# A nanobody against a DUF4362 protein, residue by residue

The surface we are looking at is made mostly of beta strands, with neighbouring loops, and it mixes acidic side chains with small hydrophobic patches. It belongs to our target, a DUF4362 domain-containing protein from Domibacillus, and the binder covering it is a nanobody. Every statement about binding comes from a computed assessment of a modelled interface, so neither structures nor outcomes are measured.

Here is the target: MNRGMVNVLCSLFFIAGCSNDNNVQSHNNNVGEVVNKHNDIQNLEALDTFIKRAKIKKEDTVNYIEYGIEGQRGVTTLTSKEDNIHVSSSVDKKFIEEYSCKDIAIDIENGSDNYVLKQCTGDFEGTRDIPLLTVSK

And here is the starting nanobody: EVQLVESGGGVVQPGGSLRLSCVASRIITNLYFVAWYRQTPGNQRDWLATIFRGGRTNYADSVKGRFTVSRDNAKNTVYLQMNSLRPEDTALYYCRDGFLDYWGQGTLVTVSS

Predicted structure:
Amino acid sequence: MNRGMVNVLCSLFFIAGCSNDNNVQSHNNNVGEVVNKHNDIQNLEALDTFIKRAKIKKEDTVNYIEYGIEGQRGVTTLTSKEDNIHVSSSVDKKFIEEYSCKDIAIDIENGSDNYVLKQCTGDFEGTRDIPLLTVSK
Amino acid sequence: EVQLVESGGGVVQPGGSLRLSCVASRIITNLYFVAWYRQTPGNQRDWLATIFRGGRTNYADSVKGRFTVSRDNAKNTVYLQMNSLRPEDTALYYCRDGFLDYWGQGTLVTVSS
């Protein structure tokens, strides 16, 4: 669902901080949004596109949005720049965590596609791989 | 149906250690917010620790320094390492996926001299 930016939102980007003619999407963004609503995943191709562009070192951003059973809205934003993918997560607009990864890959196991962030570092020791999304076939 | 299964509880002497495990089904393998709670009879569940998908952790003051939460994403498992156990740590311990608000059945820890 797209929101006008007007008042309602006054979101945001701009700083605008906070809201249409339907097309708030803006010049700033070809930001794709992948929406996972209780395993009903919409617009997955935006994540696939992000992965392809990251591999050729194009700057890009994608939002992965997922919903909890009580309607909590989790947003994970992936931003590719240089040889790095920055990851930032929030729930209901409250910051949760951020980290940086070298890559994102799709590992296929048992008929599922597992999107996994690779070689991540952050507020933890060492490096680790962090699963993002599993798509069942 | 979502399932979280706790294990690793048991009887231990004061000063001892136990490691609890919380195993999640593949459908909830995001493990976005996994938190450990404990409960004694007649009381509300007390929050102990939380671990997030990326590994950031938070602890209640009552267990900070003694308990460590960690995760193994390949096994869809979150652990609670409990050291320097005291009789007041005796409780039924639960893990919770706070994003989907699912709870396990609990595993009992008894610390007795």

Numbering runs sequentially along each chain and follows no antibody scheme. All three binding loops, CDR1, CDR2 and CDR3, meet the target, as does the binder's framework residue Asn73. Each variant is made from, and compared with, the best design so far, which we call the working design.

## CDR2 and the strand around target Glu97

We begin with Gly54His, which is predicted to diminish binding sharply. The binder's glycine makes a backbone hydrogen bond to target Glu97, and with histidine there, the nanobody can no longer be placed reliably. Glycine takes little room and allows unusual backbone angles, and either property may matter here.

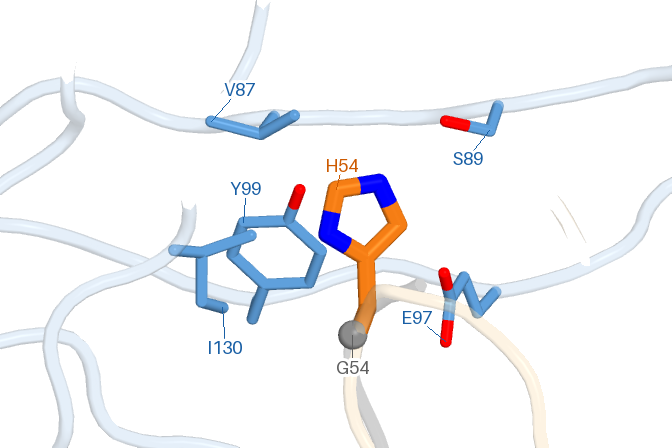
Gly54His, laid onto the earlier pose, with the old residue in gray, the new side chain in orange, and target residues including Glu97, Tyr99 and Ile130 in blue. Each close-up shows one of several predicted models, with close polar atoms joined by dashes; a bond that most other predictions lack is treated as absent in the text.

For Phe52Leu, in the same loop, the predicted effect is strongly negative. The phenylalanine rests against target Ile96, while the leucine variant has no dependable binding orientation. Leucine is also hydrophobic, so the size or flat face of the ring is probably what counts.

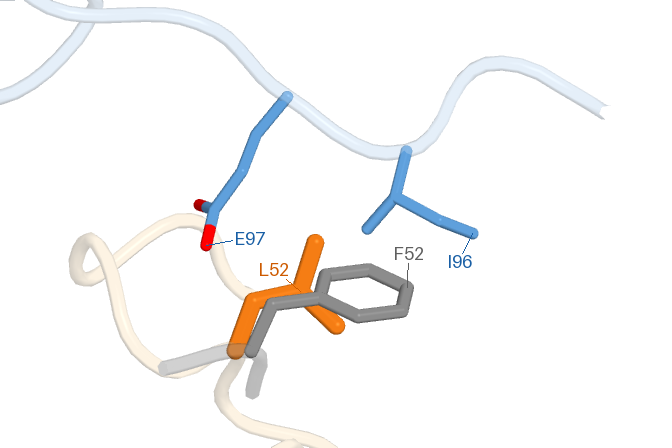
Phe52Leu beside target Ile96 and Glu97.

## CDR1 and the end of CDR3

Tyr32His, in CDR1, leaves predicted binding about the same. Tyrosine lies against target Glu66, Ser89 and Val91. Histidine keeps only Glu66 as a partner but adds a hydrogen bond to it, while binder Phe99 loses touch with target Gln72. The polar gain may offset the lost packing, and the working design keeps tyrosine.

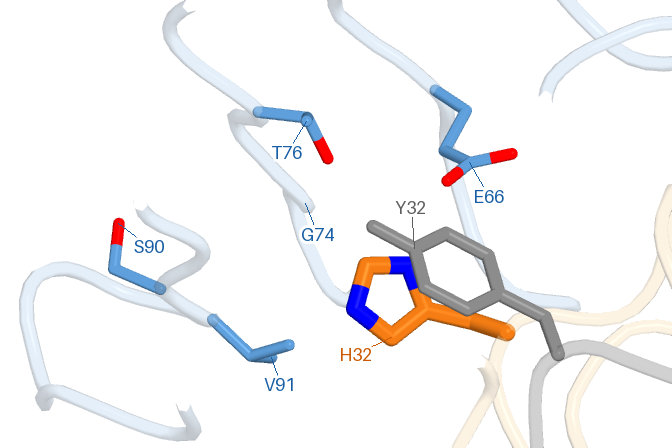
Tyr32His near target Glu66, Thr76 and Val91, with the old binder laid onto the new pose.

Also in CDR1, Ile27Val has an essentially neutral predicted effect. Isoleucine only grazes target Asn39, and the shorter valine makes no consistent contact, so there seems to be little to lose.

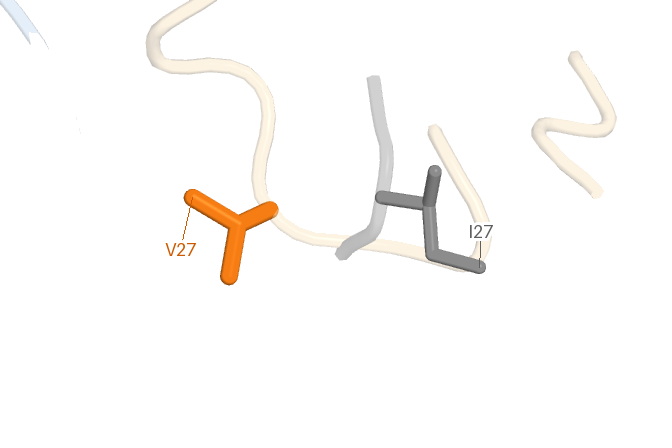
Ile27Val, with the old binder laid onto the new pose and no target residue near enough to draw.

Over in CDR3, Tyr102Trp makes no appreciable difference to predicted binding. Tyrosine brushes target Ile69, whereas tryptophan finds no lasting partner. Nearby, binder Gly98 gains a backbone-to-backbone hydrogen bond with Ile69, binder Phe99 loses target Gln72, and binder Asp101 no longer sits close to the like charge of target Glu70. These shifts may cancel out.

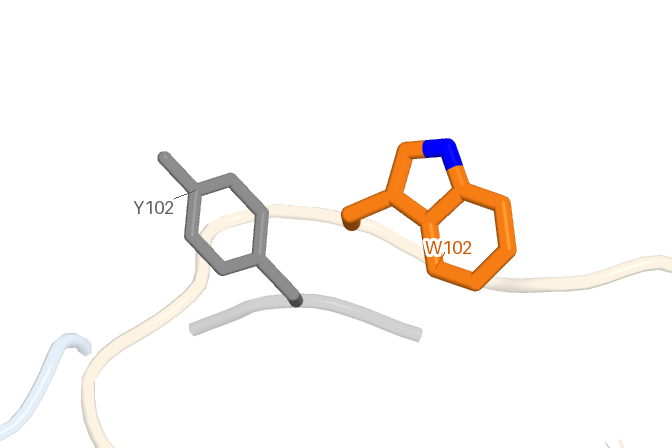
Tyr102Trp, with the old binder laid onto the new pose and no target residue within drawing range.

## CDR2 and CDR3 around target Glu66 and Glu97

Arg53Lys keeps a positive charge in CDR2, and it is predicted to diminish binding severely. Arginine forms a salt bridge with target Glu66, leans on target Ile130 and bonds through its backbone to target Glu97. With lysine, no convincing complex emerges. Charge alone appears insufficient, perhaps because lysine lacks arginine's reach and its flat, hydrogen-bonding tip.

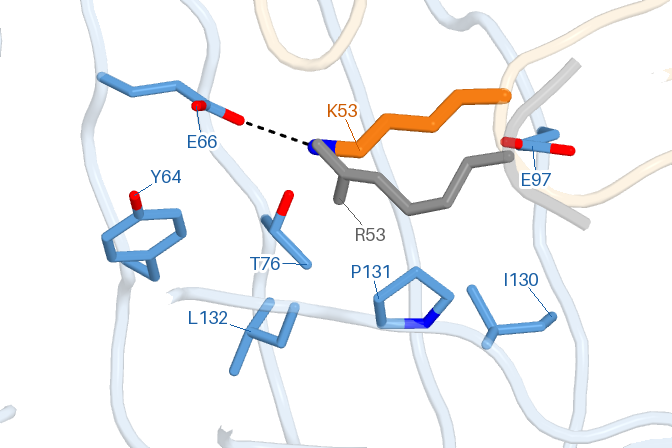
Arg53Lys among target residues including Glu66, Glu97 and Ile130.

With Tyr102Phe, in CDR3, predicted binding holds roughly level. Removing the hydroxyl gives up only the faint contact with target Ile69. Tyrosine, tryptophan and phenylalanine all fare alike, which suggests that the choice of ring matters little at this edge.

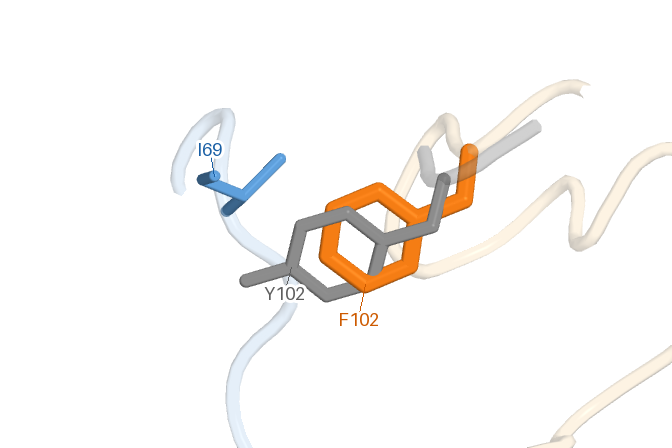
Tyr102Phe with target Ile69.

Back in CDR2, the predicted effect of Gly54Asn is large and negative. Where glycine gives a backbone hydrogen bond to target Glu97, asparagine leaves the whole placement uncertain. Asparagine can often replace glycine in turns, so this site may have very little tolerance for a side chain.

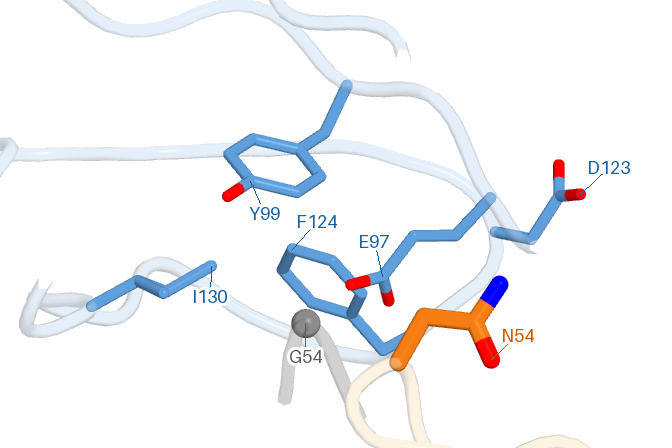
Gly54Asn near target Glu97, Tyr99, Phe124 and Ile130.

Leu100Tyr, in CDR3, is predicted to boost binding greatly. Leucine merely skims target Gly68 and Ile69, whereas tyrosine hydrogen-bonds to target Glu66. A hydroxyl at the end of a rigid ring is a good donor for a carboxylate, which plausibly explains part of the gain. Elsewhere, binder Thr29 picks up packing against target Pro131 and a hydrogen bond to target Thr134, and the close approach of binder Asp101 to target Glu70 disappears. This variant becomes the working design.

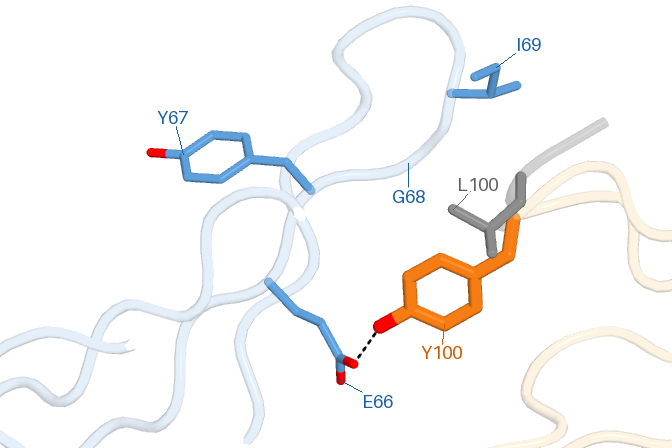
Leu100Tyr alongside target Glu66, Tyr67, Gly68 and Ile69.

## CDR1 beside target Pro131 and Thr134

The predicted effect of Thr29Ser is negligible. Serine, like threonine, touches target Pro131 and hydrogen-bonds to target Thr134, so the methyl group looks dispensable. The working design retains threonine.

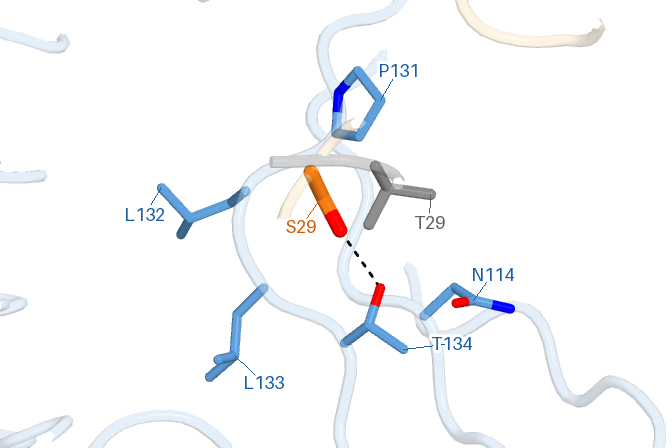
Thr29Ser beside the target stretch from Pro131 to Thr134.

## CDR3 and the turn at target Ile69

Phe99Val is predicted to diminish binding drastically. The binder's phenylalanine spreads across target Glu66, Tyr67, Gly68, Gln72, Gly74 and Val91, and its backbone hydrogen-bonds with that of target Ile69. The valine variant has no trustworthy placement. The target's glycines probably leave an open surface that a broad ring can cover and a short, branched side chain cannot.

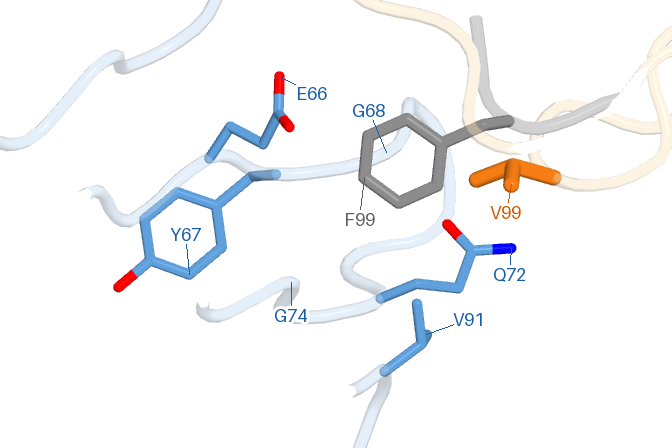
Phe99Val with target Glu66, Tyr67, Gly68, Gln72, Gly74 and Val91.

Two positions along, Asp101Leu has a strongly negative predicted effect. In the working design, aspartate sits against target Ile69. Leucine meets target Glu70 instead, and binder Thr29 loses its contact with target Pro131. A greasy side chain is likely a poor neighbour for that glutamate, and aspartate may also help shape the loop.

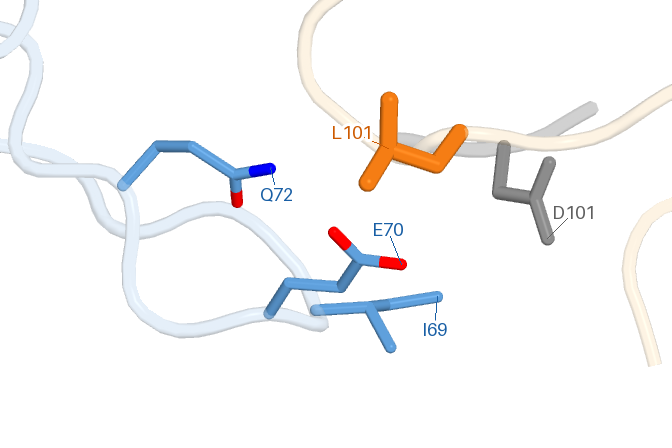
Asp101Leu near target Ile69, Glu70 and Gln72.

## The target stretch from Ile130 to Thr134

Replacing the CDR2 arginine, in Arg53Thr, is predicted to diminish binding by a wide margin. Threonine has neither the charge for the salt bridge to target Glu66 nor the long side chain that lies along target Ile130, and the complex becomes uncertain. Together with lysine, this suggests a need for arginine's shape as well as its charge.

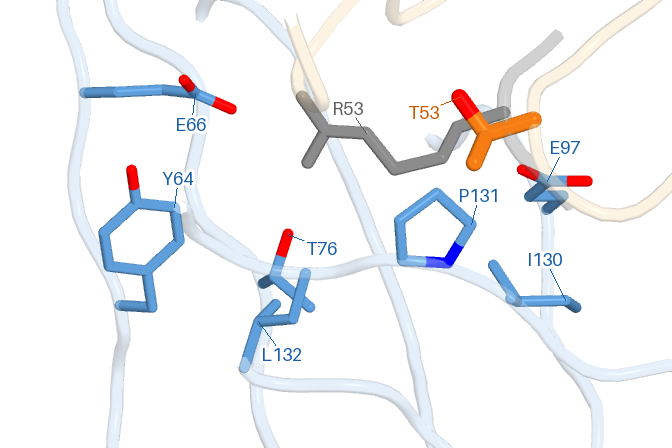
Arg53Thr among target residues including Tyr64, Glu66, Glu97 and Ile130.

Asn30Gly, in CDR1, leaves predicted binding much as it was. Asparagine has only glancing contact with target Leu132, Leu133 and Thr134, and glycine has none that persists. Binder Thr29 also loses its hydrogen bond to Thr134, which suggests that this bond contributes little by itself.

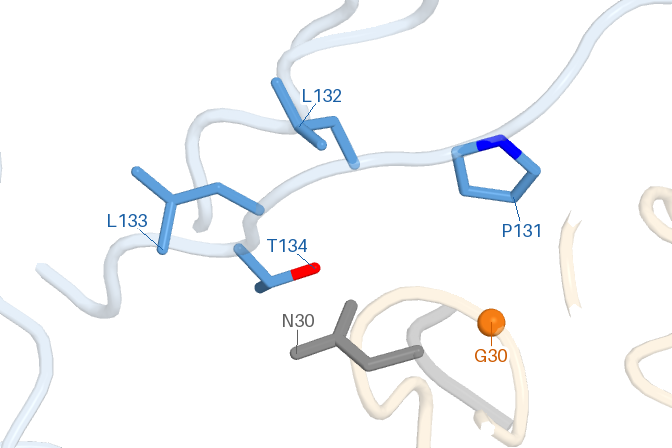
Asn30Gly beside target Pro131, Leu132, Leu133 and Thr134.

## The flanks of CDR3 and CDR1

For Asp101Phe, in CDR3, the predicted effect is heavily negative. Like leucine, phenylalanine exchanges contact with target Ile69 for contact with Glu70. Hydrogen bonds also vanish farther away: binder Thr29 to target Thr134, binder Arg53 to target Glu97, and binder Asn73 to the backbone of target Asp129. Hydrophobic bulk here may disturb how the whole nanobody sits.

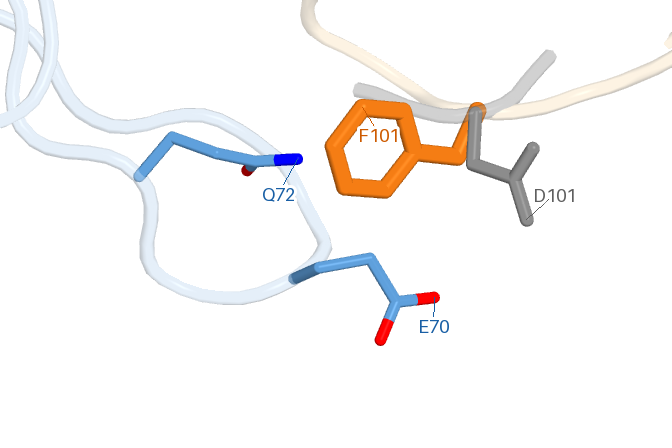
Asp101Phe near target Glu70 and Gln72, with the old binder laid onto the new pose.

The CDR1 substitution Phe33Pro is predicted to diminish binding markedly. Neither residue holds a steady contact with the target, so the cause is probably indirect, with proline straining the backbone or removing support for nearby loops. Binder Gly55 and Arg56 lose their backbone hydrogen bonds to target Glu97, and binder Thr29 loses its bond to target Thr134. A new hydrogen bond from binder Arg53 to the backbone of target Leu132 apparently fails to compensate.

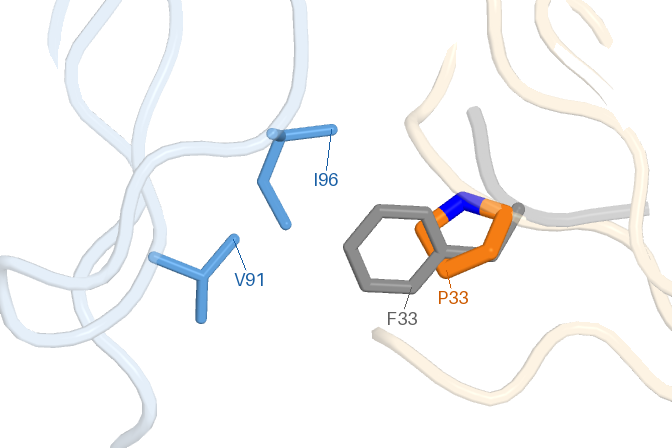
Phe33Pro with target Val91 and Ile96.

Gly98Gln, in CDR3, has a positive predicted effect. Glycine and glutamine both make only marginal contact with target Gln72, and binder Thr29 loses its packing against target Pro131, so the contacts do not explain the gain. Glutamine joins Tyr100 in the working design.

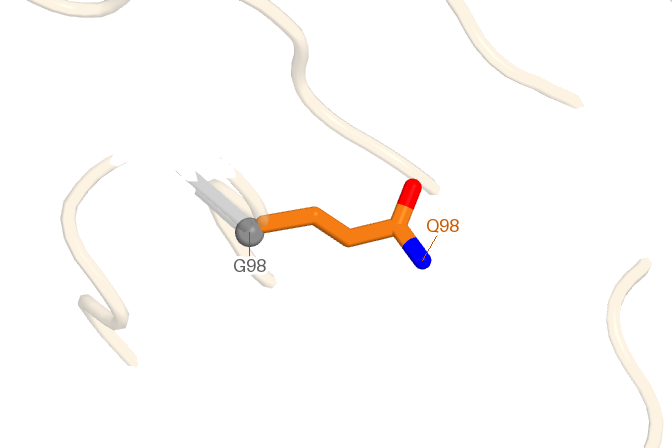
Gly98Gln, with no target residue close enough to show.

## The CDR2 turn

Gly54Tyr is predicted to diminish binding steeply. Glycine's backbone bonds to target Glu97, but with tyrosine the nanobody finds no well-defined seat. Histidine, asparagine and tyrosine differ in size and chemistry yet share this outcome, which points to the loss of glycine itself as the likely problem.

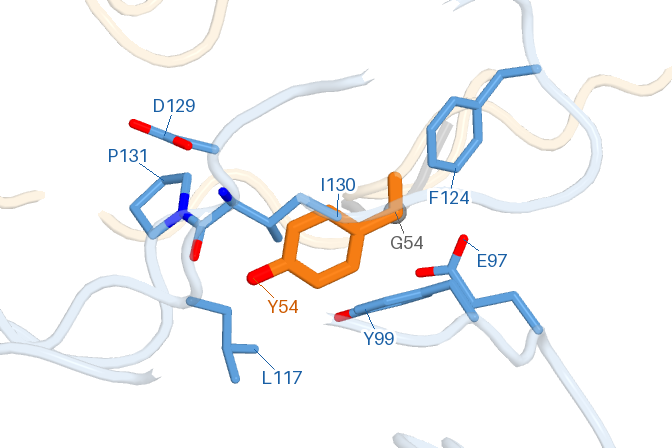
Gly54Tyr, laid onto the earlier pose, near target residues including Glu97, Tyr99, Phe124 and Ile130.

## The whole interface

The best design overall carries Gly98Gln and Leu100Tyr. Together they are predicted to boost binding greatly over the start, and the interface is modelled with confidence.

Its sequence is: EVQLVESGGGVVQPGGSLRLSCVASRIITNLYFVAWYRQTPGNQRDWLATIFRGGRTNYADSVKGRFTVSRDNAKNTVYLQMNSLRPEDTALYYCRDQFYDYWGQGTLVTVSS

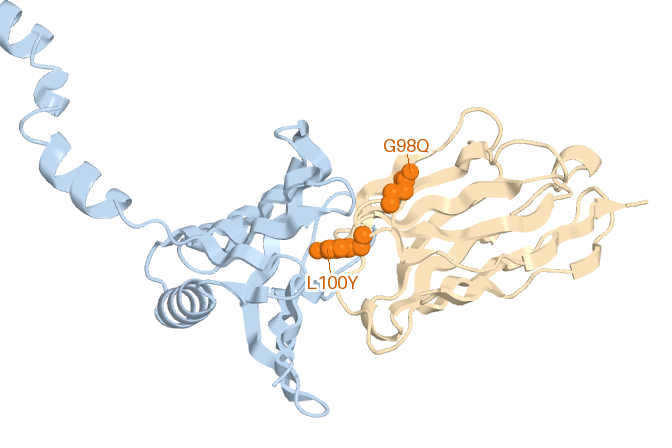
The final complex, with the target in pale blue, the binder in pale orange, and the side chains from Gly98Gln and Leu100Tyr as orange spheres.

So what does this target want from a binder? The predictions favor surrounding target Glu66, with a salt bridge from binder Arg53, a hydrogen bond from binder Tyr100, and packing from tyrosine or histidine at binder position 32. Beside these, they favor the broad ring of binder Phe99 over the patch around target Gly68, Gly74 and Val91. Glutamine is preferred to glycine at binder position 98, for reasons that remain unclear.

Along target Ile96 and Glu97, the predictions favor the ring of binder Phe52, glycine at position 54, and a CDR2 backbone that hydrogen-bonds to Glu97 from Arg53 through Arg56. Binder Asn73 adds contacts with target Asp129 and Pro131, though no variant tests it. Binder positions 27, 29, 30 and 102 accept the substitutions tried, without predicted gain.

What the predictions disfavor in the binder is trading the rings at 52 and 99 for smaller aliphatic groups, adding a side chain at 54, putting proline at 33, or replacing Asp101 with a bulky hydrophobic residue. They also argue against giving up Arg53, even for lysine: on this surface, shape appears to matter alongside charge.